Editing a minibinder against a Methylophilaceae transmembrane protein

The surface we set out to examine, on a transmembrane protein from Methylophilaceae, consisted of an exposed strand edge, a hydrophobic patch beside it, and a rim bearing lysines and arginines. A 68-residue minibinder covered it with a strand and a helix. All structures and outcomes here were predicted by computation, and none was tested in the laboratory.

The target sequence: MLLAWLGFACLLLISQISHAAASDDIARGKQVAQIVYGIVSYTRWPAPFPELQLCITGDTRYADALMAGAPNPMHPRITVRQLALHTPEAVAQCQIAYLGTMENGERESLLAQLIGQPVLIISEPPPSCSAGGMFCLLFREDNVYFEVNLDTIARSGLRVHPNVLQLGKRKASP

The starting binder: DDDEFFLPADYEEDTRRRLRQIRSALKSVLSDDDDDDYEIKLRFRIGGRVFEIEFDNGNKRIIFEERR

Predicted structure:
Amino acid sequence: MLLAWLGFACLLLISQISHAAASDDIARGKQVAQIVYGIVSYTRWPAPFPELQLCITGDTRYADALMAGAPNPMHPRITVRQLALHTPEAVAQCQIAYLGTMENGERESLLAQLIGQPVLIISEPPPSCSAGGMFCLLFREDNVYFEVNLDTIARSGLRVHPNVLQLGKRKASP
Amino acid sequence: DDDEFFLPADYEEDTRRRLRQIRSALKSVLSDDDDDDYEIKLRFRIGGRVFEIEFDNGNKRIIFEERR
Repeated sequence: MLLAWLGFACLLLISQISHAAASDDIARGKQVAQIVYGIVSYTRWPAPFPELQLCITGDTRYADALMAGAPNPMHPRITVRQLALHTPEAVAQCQIAYLGTMENGERESLLAQLIGQPVLIISEPPPSCSAGGMFCLLFREDNVYFEVNLDTIARSGLRVHPNVLQLGKRKASP
Repeated sequence: DDDEFFLPADYEEDTRRRLRQIRSALKSVLSDDDDDDYEIKLRFRIGGRVFEIEFDNGNKRIIFEERR
């Protein structure tokens, strides 16, 4: 009887650990969506669009909440699509490109199509913005940060309002 | 207050101008009446160089630190 109670208690602890890990991924995914849609709200394209295409490609970990759409109505409306990586020309026709991990050759080929174009490039780690992204997400503890590559943005014809900096706001550490 | 730039005198105007824009943006989005204790921590890549920017509202201090 005592050994059965210890075994049951261990199973409950294992279940709680698994649930907490999944909860952390969901919470981070919601933070990512808030950051991405925030960046979009501070961005202006050089031509008017009745609708913005947000294209997700590569191996993403935190895109589920992003796929669910903007938390508040946006103008223009944003349509989210998932695209296969093997045709980078299709991603180049989107207004926003959310990039997961991919092999270096694939990333280089994709960025060669995107750099200089009015496509807002937002990437999940581990790649930094040194390879030509615009907003590169960073995860530290419970927070989502980002690196901003102003050189890539400047070449794109996009205009990003300085209020995008508010998205870096977090409660100060004690 | 001249804490906005500690870069060399031969610093390119485009990069210097952008850092001034970032500092001005931080000041404009951060109210003097805001008593909340928060910080802003961001990383910027400008001209192939990386700058980490930290603002602590409690101390009203903006720090620009170049990363290698």

The binder's first strand made backbone hydrogen bonds with target V148, G168 and R170, while its helix lay against target L150 and L165. From here on, residues numbered above 100 are the target's and the rest are the binder's. Each candidate was made from the best design so far, which we'll call the parent.

1. We began with Y to L at position 38, and this candidate was predicted to associate less readily than the parent. The tyrosine, on the first strand, had rested against target K169. With leucine, the binder could not be placed reliably, so there were no new contacts to explain the loss.

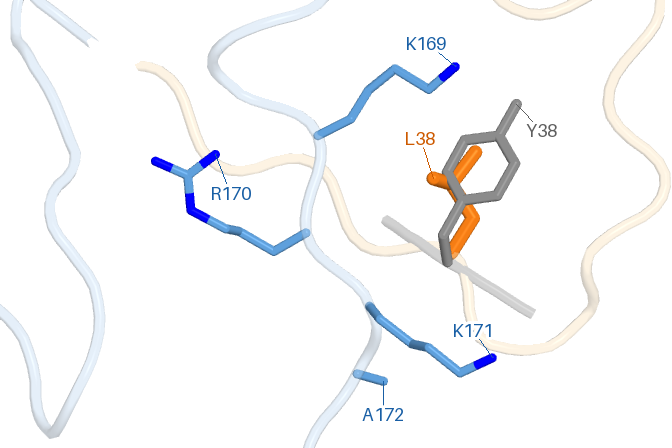
Y to L at position 38, with the old side chain in gray, the new one in orange, and target K169, R170, K171 and A172 in blue. Throughout, dashed lines are the polar contacts of just the one model drawn; the text follows the consensus of the predictions, so the two can differ.

2. F to G at position 5 came with K to E at position 41, and the pair won on predicted affinity. Loop position 5 had no lasting contact either way. On the strand, E41 kept the backbone bond to target G168, settled against Y145 and formed a salt bridge with R140. Removing a positive charge near that arginine plausibly helped, although the edits were not separated. Both were carried forward.

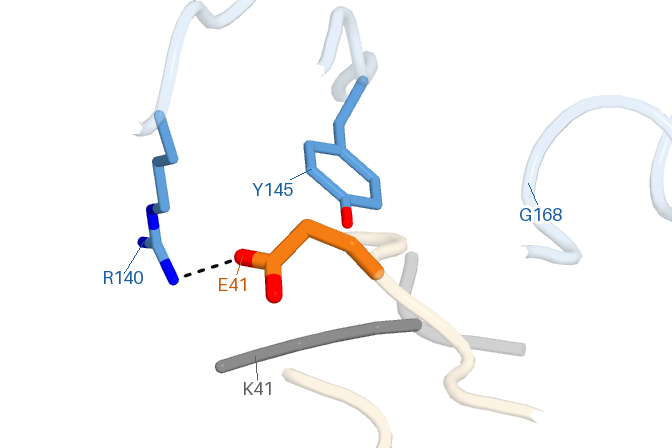
K to E at position 41, with target R140, Y145 and G168.

3. A to V at position 25, with L to I at position 42, was modelled as an affinity-reducing change. On the helix, valine leaned on target P162, which alanine had only grazed. On the strand, isoleucine still met L165 and G168 but lost F146. Leucine's shape may have suited that hydrophobic patch better, though valine could share the blame. The parent stayed.

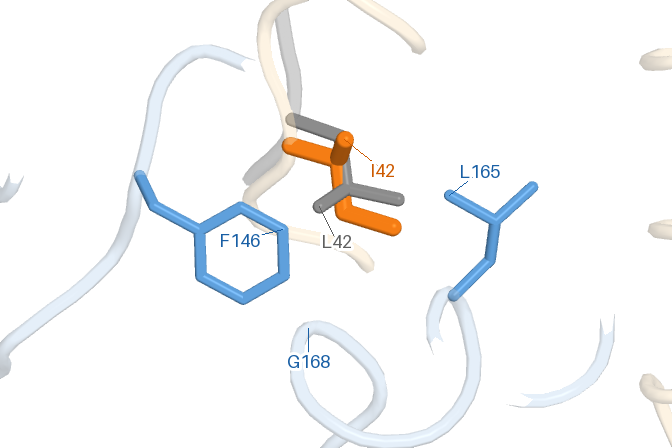
L to I at position 42, with target F146, L165 and G168.

4. With I to M at position 40 and L to K at position 42, the binder was expected to bind far less avidly than the parent. I40 had merely brushed target G168, whereas L42 had nestled against F146 and L165. No dependable complex emerged. Burying a charge among nonpolar groups is costly, which made lysine the likelier cause.

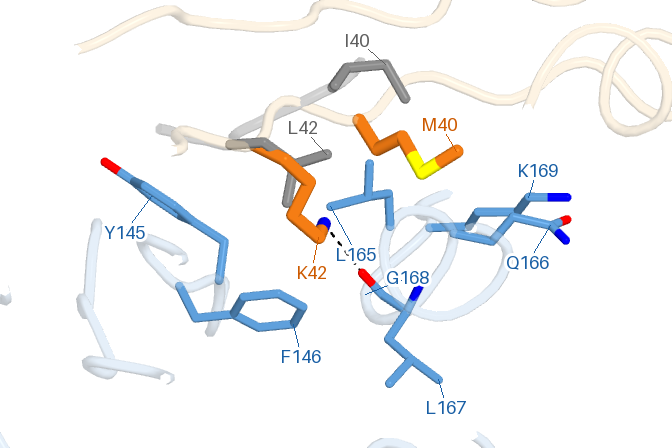
L to K at position 42 and I to M at position 40, near target F146, L165, G168 and K169.

5. For V to L at position 29 with L to F at position 42, predicted affinity went down. Phenylalanine reached the same target residues as leucine, but backbone bonds from position 29 to target K169 and from E41 to G168 disappeared. The bulkier side chains perhaps pushed the backbones apart, outweighing a new salt bridge between E39 and target R170.

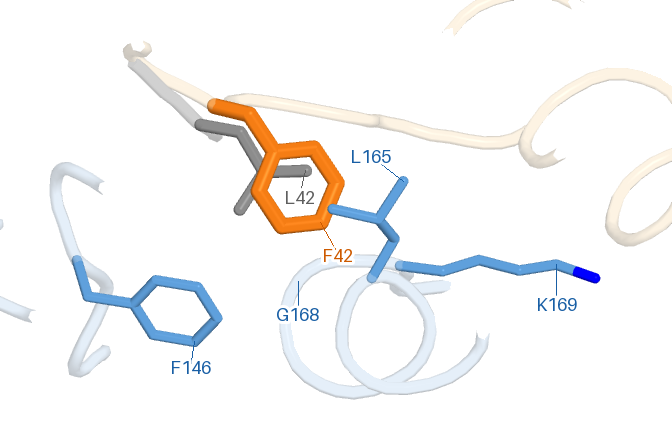
L to F at position 42, with target F146, L165, G168 and K169.

6. Next came D to N at position 37 and G to K at position 47, a candidate predicted to associate more readily than the parent. These loop positions kept their backbone bonds, to target A172 and D151 respectively, while F44 lost touch with L150 and G48 lost its bond to D151. The contacts did not explain the gain. Both edits entered the parent.

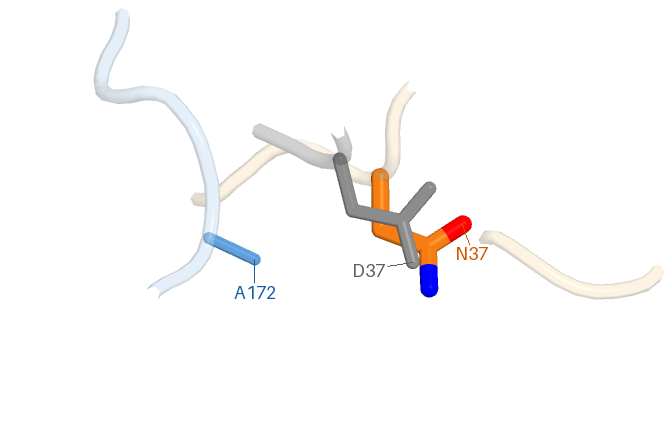
D to N at position 37, beside target A172.

7. I to L at position 40, with E to R at position 52, lost on predicted affinity. Leucine reached target K169, and F44 regained L150. Position 52, on the second strand, had no stable contact before or after. Turning an acid into a base may have been unfavorable near the target's positive rim, but the contacts themselves offered no cause.

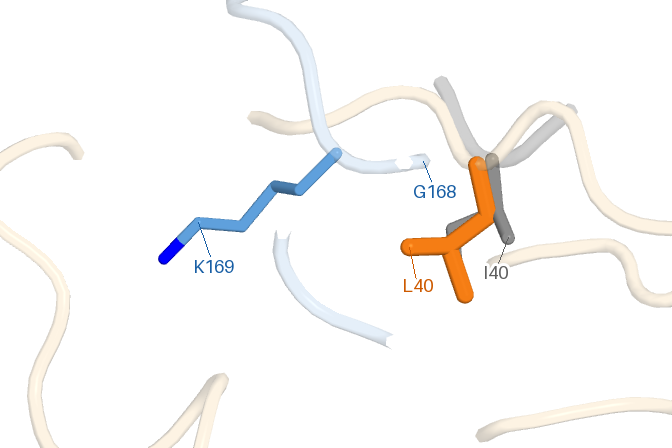
I to L at position 40, with target G168 and K169.

8. F to V at position 6 was computed to be roughly affinity-neutral. Neither side chain engaged the target consistently from this loop, which probably explained why trading a ring for a smaller group mattered little. The parent kept F6.

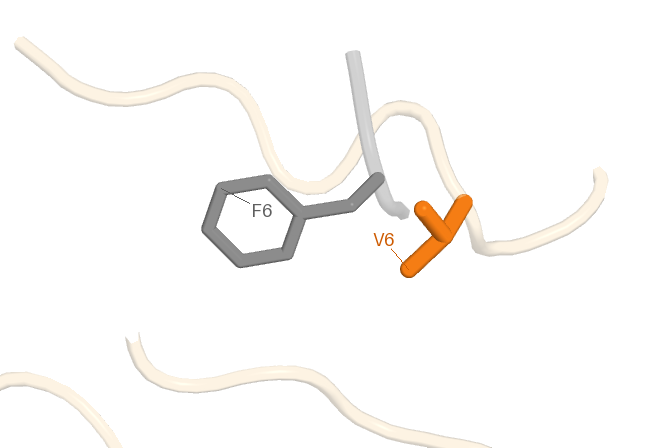
F to V at position 6, with no target residue near enough to draw.

9. With E to F at position 41 and L to S at position 42, the binder was expected to bind far less avidly than the parent. Its position on the target became uncertain. Phenylalanine could not replace the salt bridge to target R140, and small, polar serine had little to offer F146 and L165. Either loss, or both, could have been responsible.

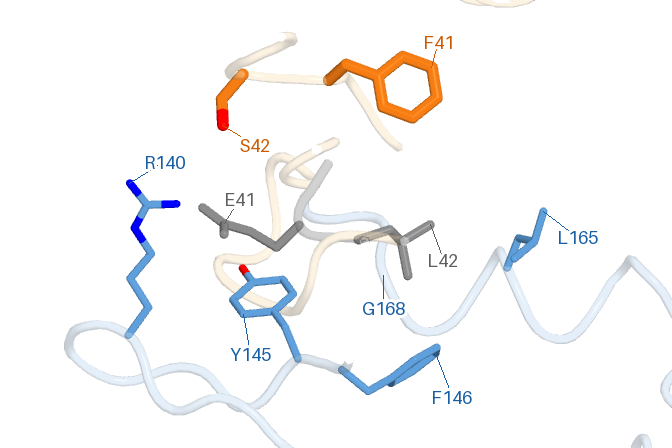
E to F at position 41 and L to S at position 42, laid onto the parent's pose near target R140, Y145, F146, L165 and G168.

10. For R to K at position 43, predicted affinity fell. Like arginine, lysine lay against target L138 and E147 and kept the strand's backbone bonds to F146 and V148, and F44 even recovered L150. Arginine's broad, flat charged group may have fitted better beside E147, but no lost contact showed this.

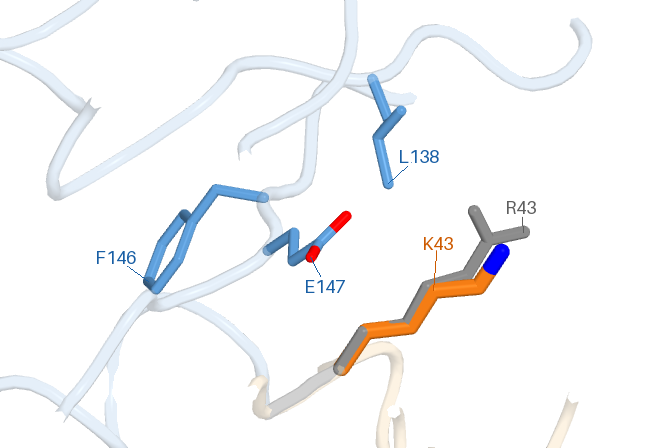
R to K at position 43, with target L138, F146 and E147.

11. E to K at position 39, with I to M at position 40, gave a candidate predicted to associate less readily than the parent. K39 kept the backbone bond to target R170, but now lay against that arginine instead of A172. Methionine settled on G168 and K169, while V29 lost its bond to K169. Charge repulsion or crowding might have accounted for the decline.

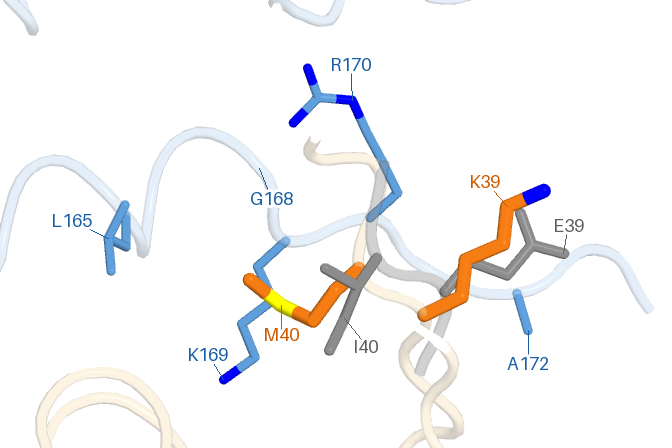
E to K at position 39 and I to M at position 40, near target G168, K169, R170 and A172.

12. E to P at position 39, with E to D at position 41, lost heavily on predicted affinity. No trustworthy arrangement was found. Proline lacks a backbone amide hydrogen and fits poorly in strands, so it may have disrupted the pairing with target R170. The shorter aspartate may also have fallen short of R140 and Y145.

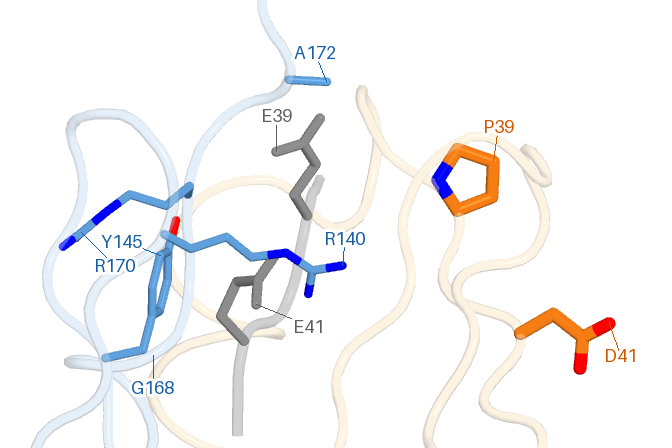
E to D at position 41 and E to P at position 39, near target R140, Y145, G168, R170 and A172.

13. E to Q at position 41 was modelled as an affinity-enhancing change. Glutamine gave up the salt bridge to target R140 but kept Y145 and the backbone bond to G168, reached N143, and hydrogen-bonded to R170. Meanwhile, binder E52 took over the pairing with R140. The neutral amide apparently found new partners while another acid satisfied the arginine. This became the parent.

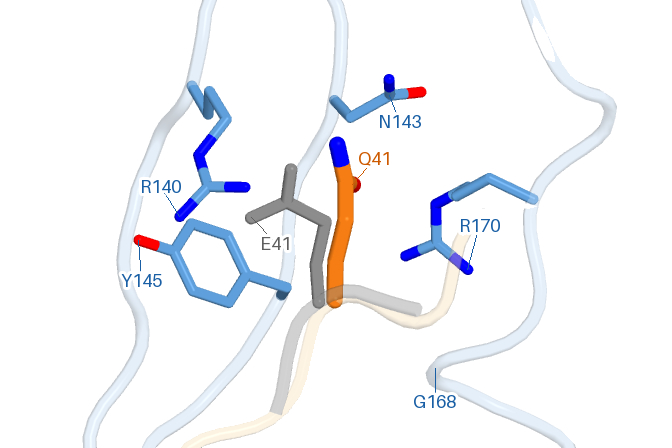
E to Q at position 41, with target R140, N143, Y145, G168 and R170.

14. With D to I at position 33, the binder was expected to bind less avidly than the parent. Neither loop residue held a persistent contact. Elsewhere, Q41 lost its hydrogen bond to target R170 and E39 picked up A172. Losing a negative charge may have weakened attraction to the basic rim, though the evidence was indirect.

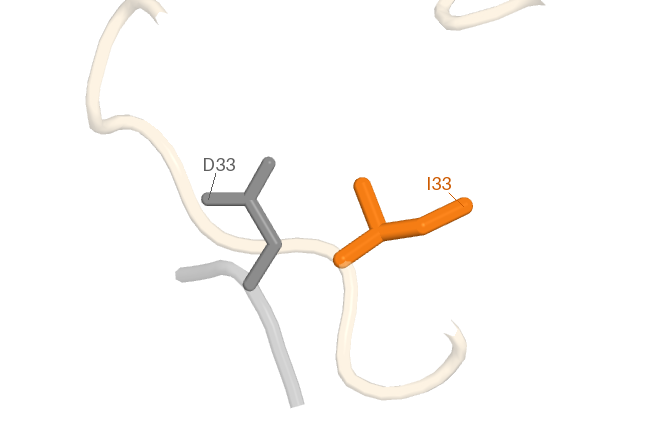
D to I at position 33, with no target residue near enough to draw.

15. For P to A at position 8 with Y to I at position 38, predicted affinity went up. Where proline had found no regular partner, alanine tucked against target L150, I153 and A154. Its loop followed: L7 made a backbone bond to V160 and touched P162, and F6 met R159. Isoleucine only skimmed K169, where tyrosine had rested, and the losses elsewhere included R18's salt bridge to D151. Removing proline plausibly let the loop dock, although that edit was never tried alone. Both edits were kept.

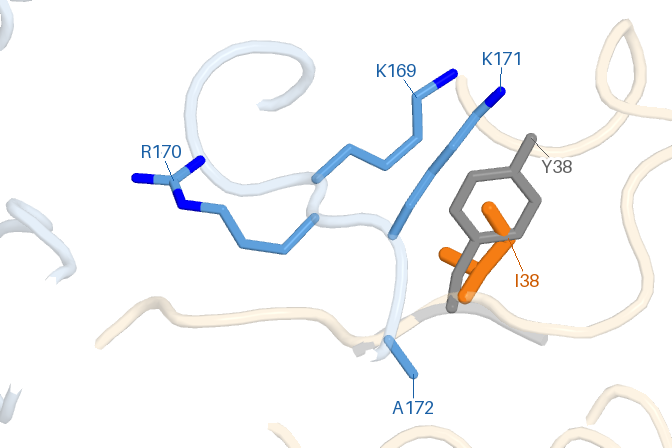
Y to I at position 38, with target K169, R170, K171 and A172.

16. D to I at position 33, with I to Y at position 38, was computed to be an affinity-reducing change. In this parent, D33 had formed a salt bridge with target K169. Both new side chains lay against that lysine, but the bridge was gone, as was the one from D35 to target K171. The added packing seemingly could not repay the lost charge pairing, and the parent stood.

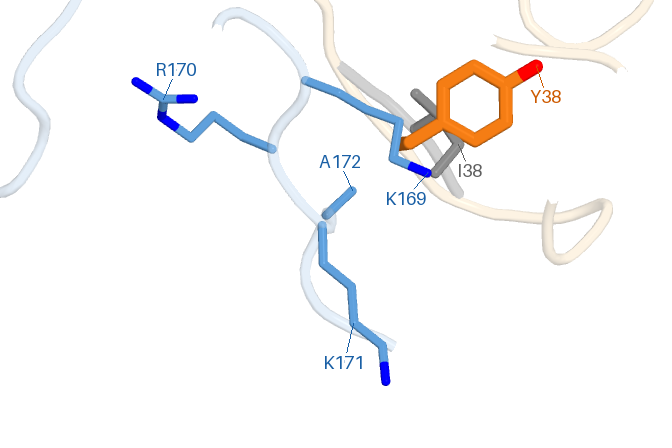
I to Y at position 38, with target K169, R170, K171 and A172.

The best design overall was candidate 15, which had a confidently modelled interface and was predicted to bind far better than the start. It differed by carrying G5, A8, N37, I38, Q41 and K47.

Its sequence: DDDEGFLAADYEEDTRRRLRQIRSALKSVLSDDDDDNIEIQLRFRIKGRVFEIEFDNGNKRIIFEERR

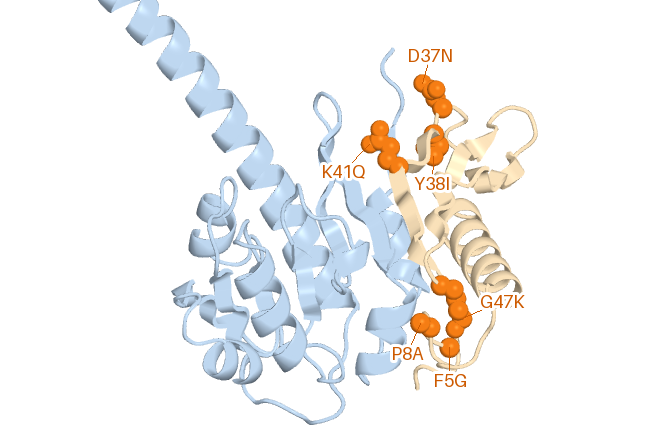
The whole final complex, with the target in pale blue, the binder in pale orange, and side chains that differ from the start as orange spheres.

So what did this target want? The predictions favored a binder strand, from position 39 to 45, paired with the target's backbone. Along it they favored glutamine at 41 beside target N143 and Y145, leucine at 42 against F146 and L165, and arginine at 43 beside E147. Hydrophobic L26, F44 and I46, and R45 with its salt bridge to E147, also carried the interface, though they were never varied.

Around that core, the predictions favored aspartate at 33 facing the basic rim, and probably acids at 39 and 52 and a small residue such as alanine at 8. They argued against leucine at 38, lysine at 43 and isoleucine at 33. On the weaker evidence of paired edits, they also argued against proline in the strand, added positive charge at 39 or 52, and especially a charged or polar side chain at 42.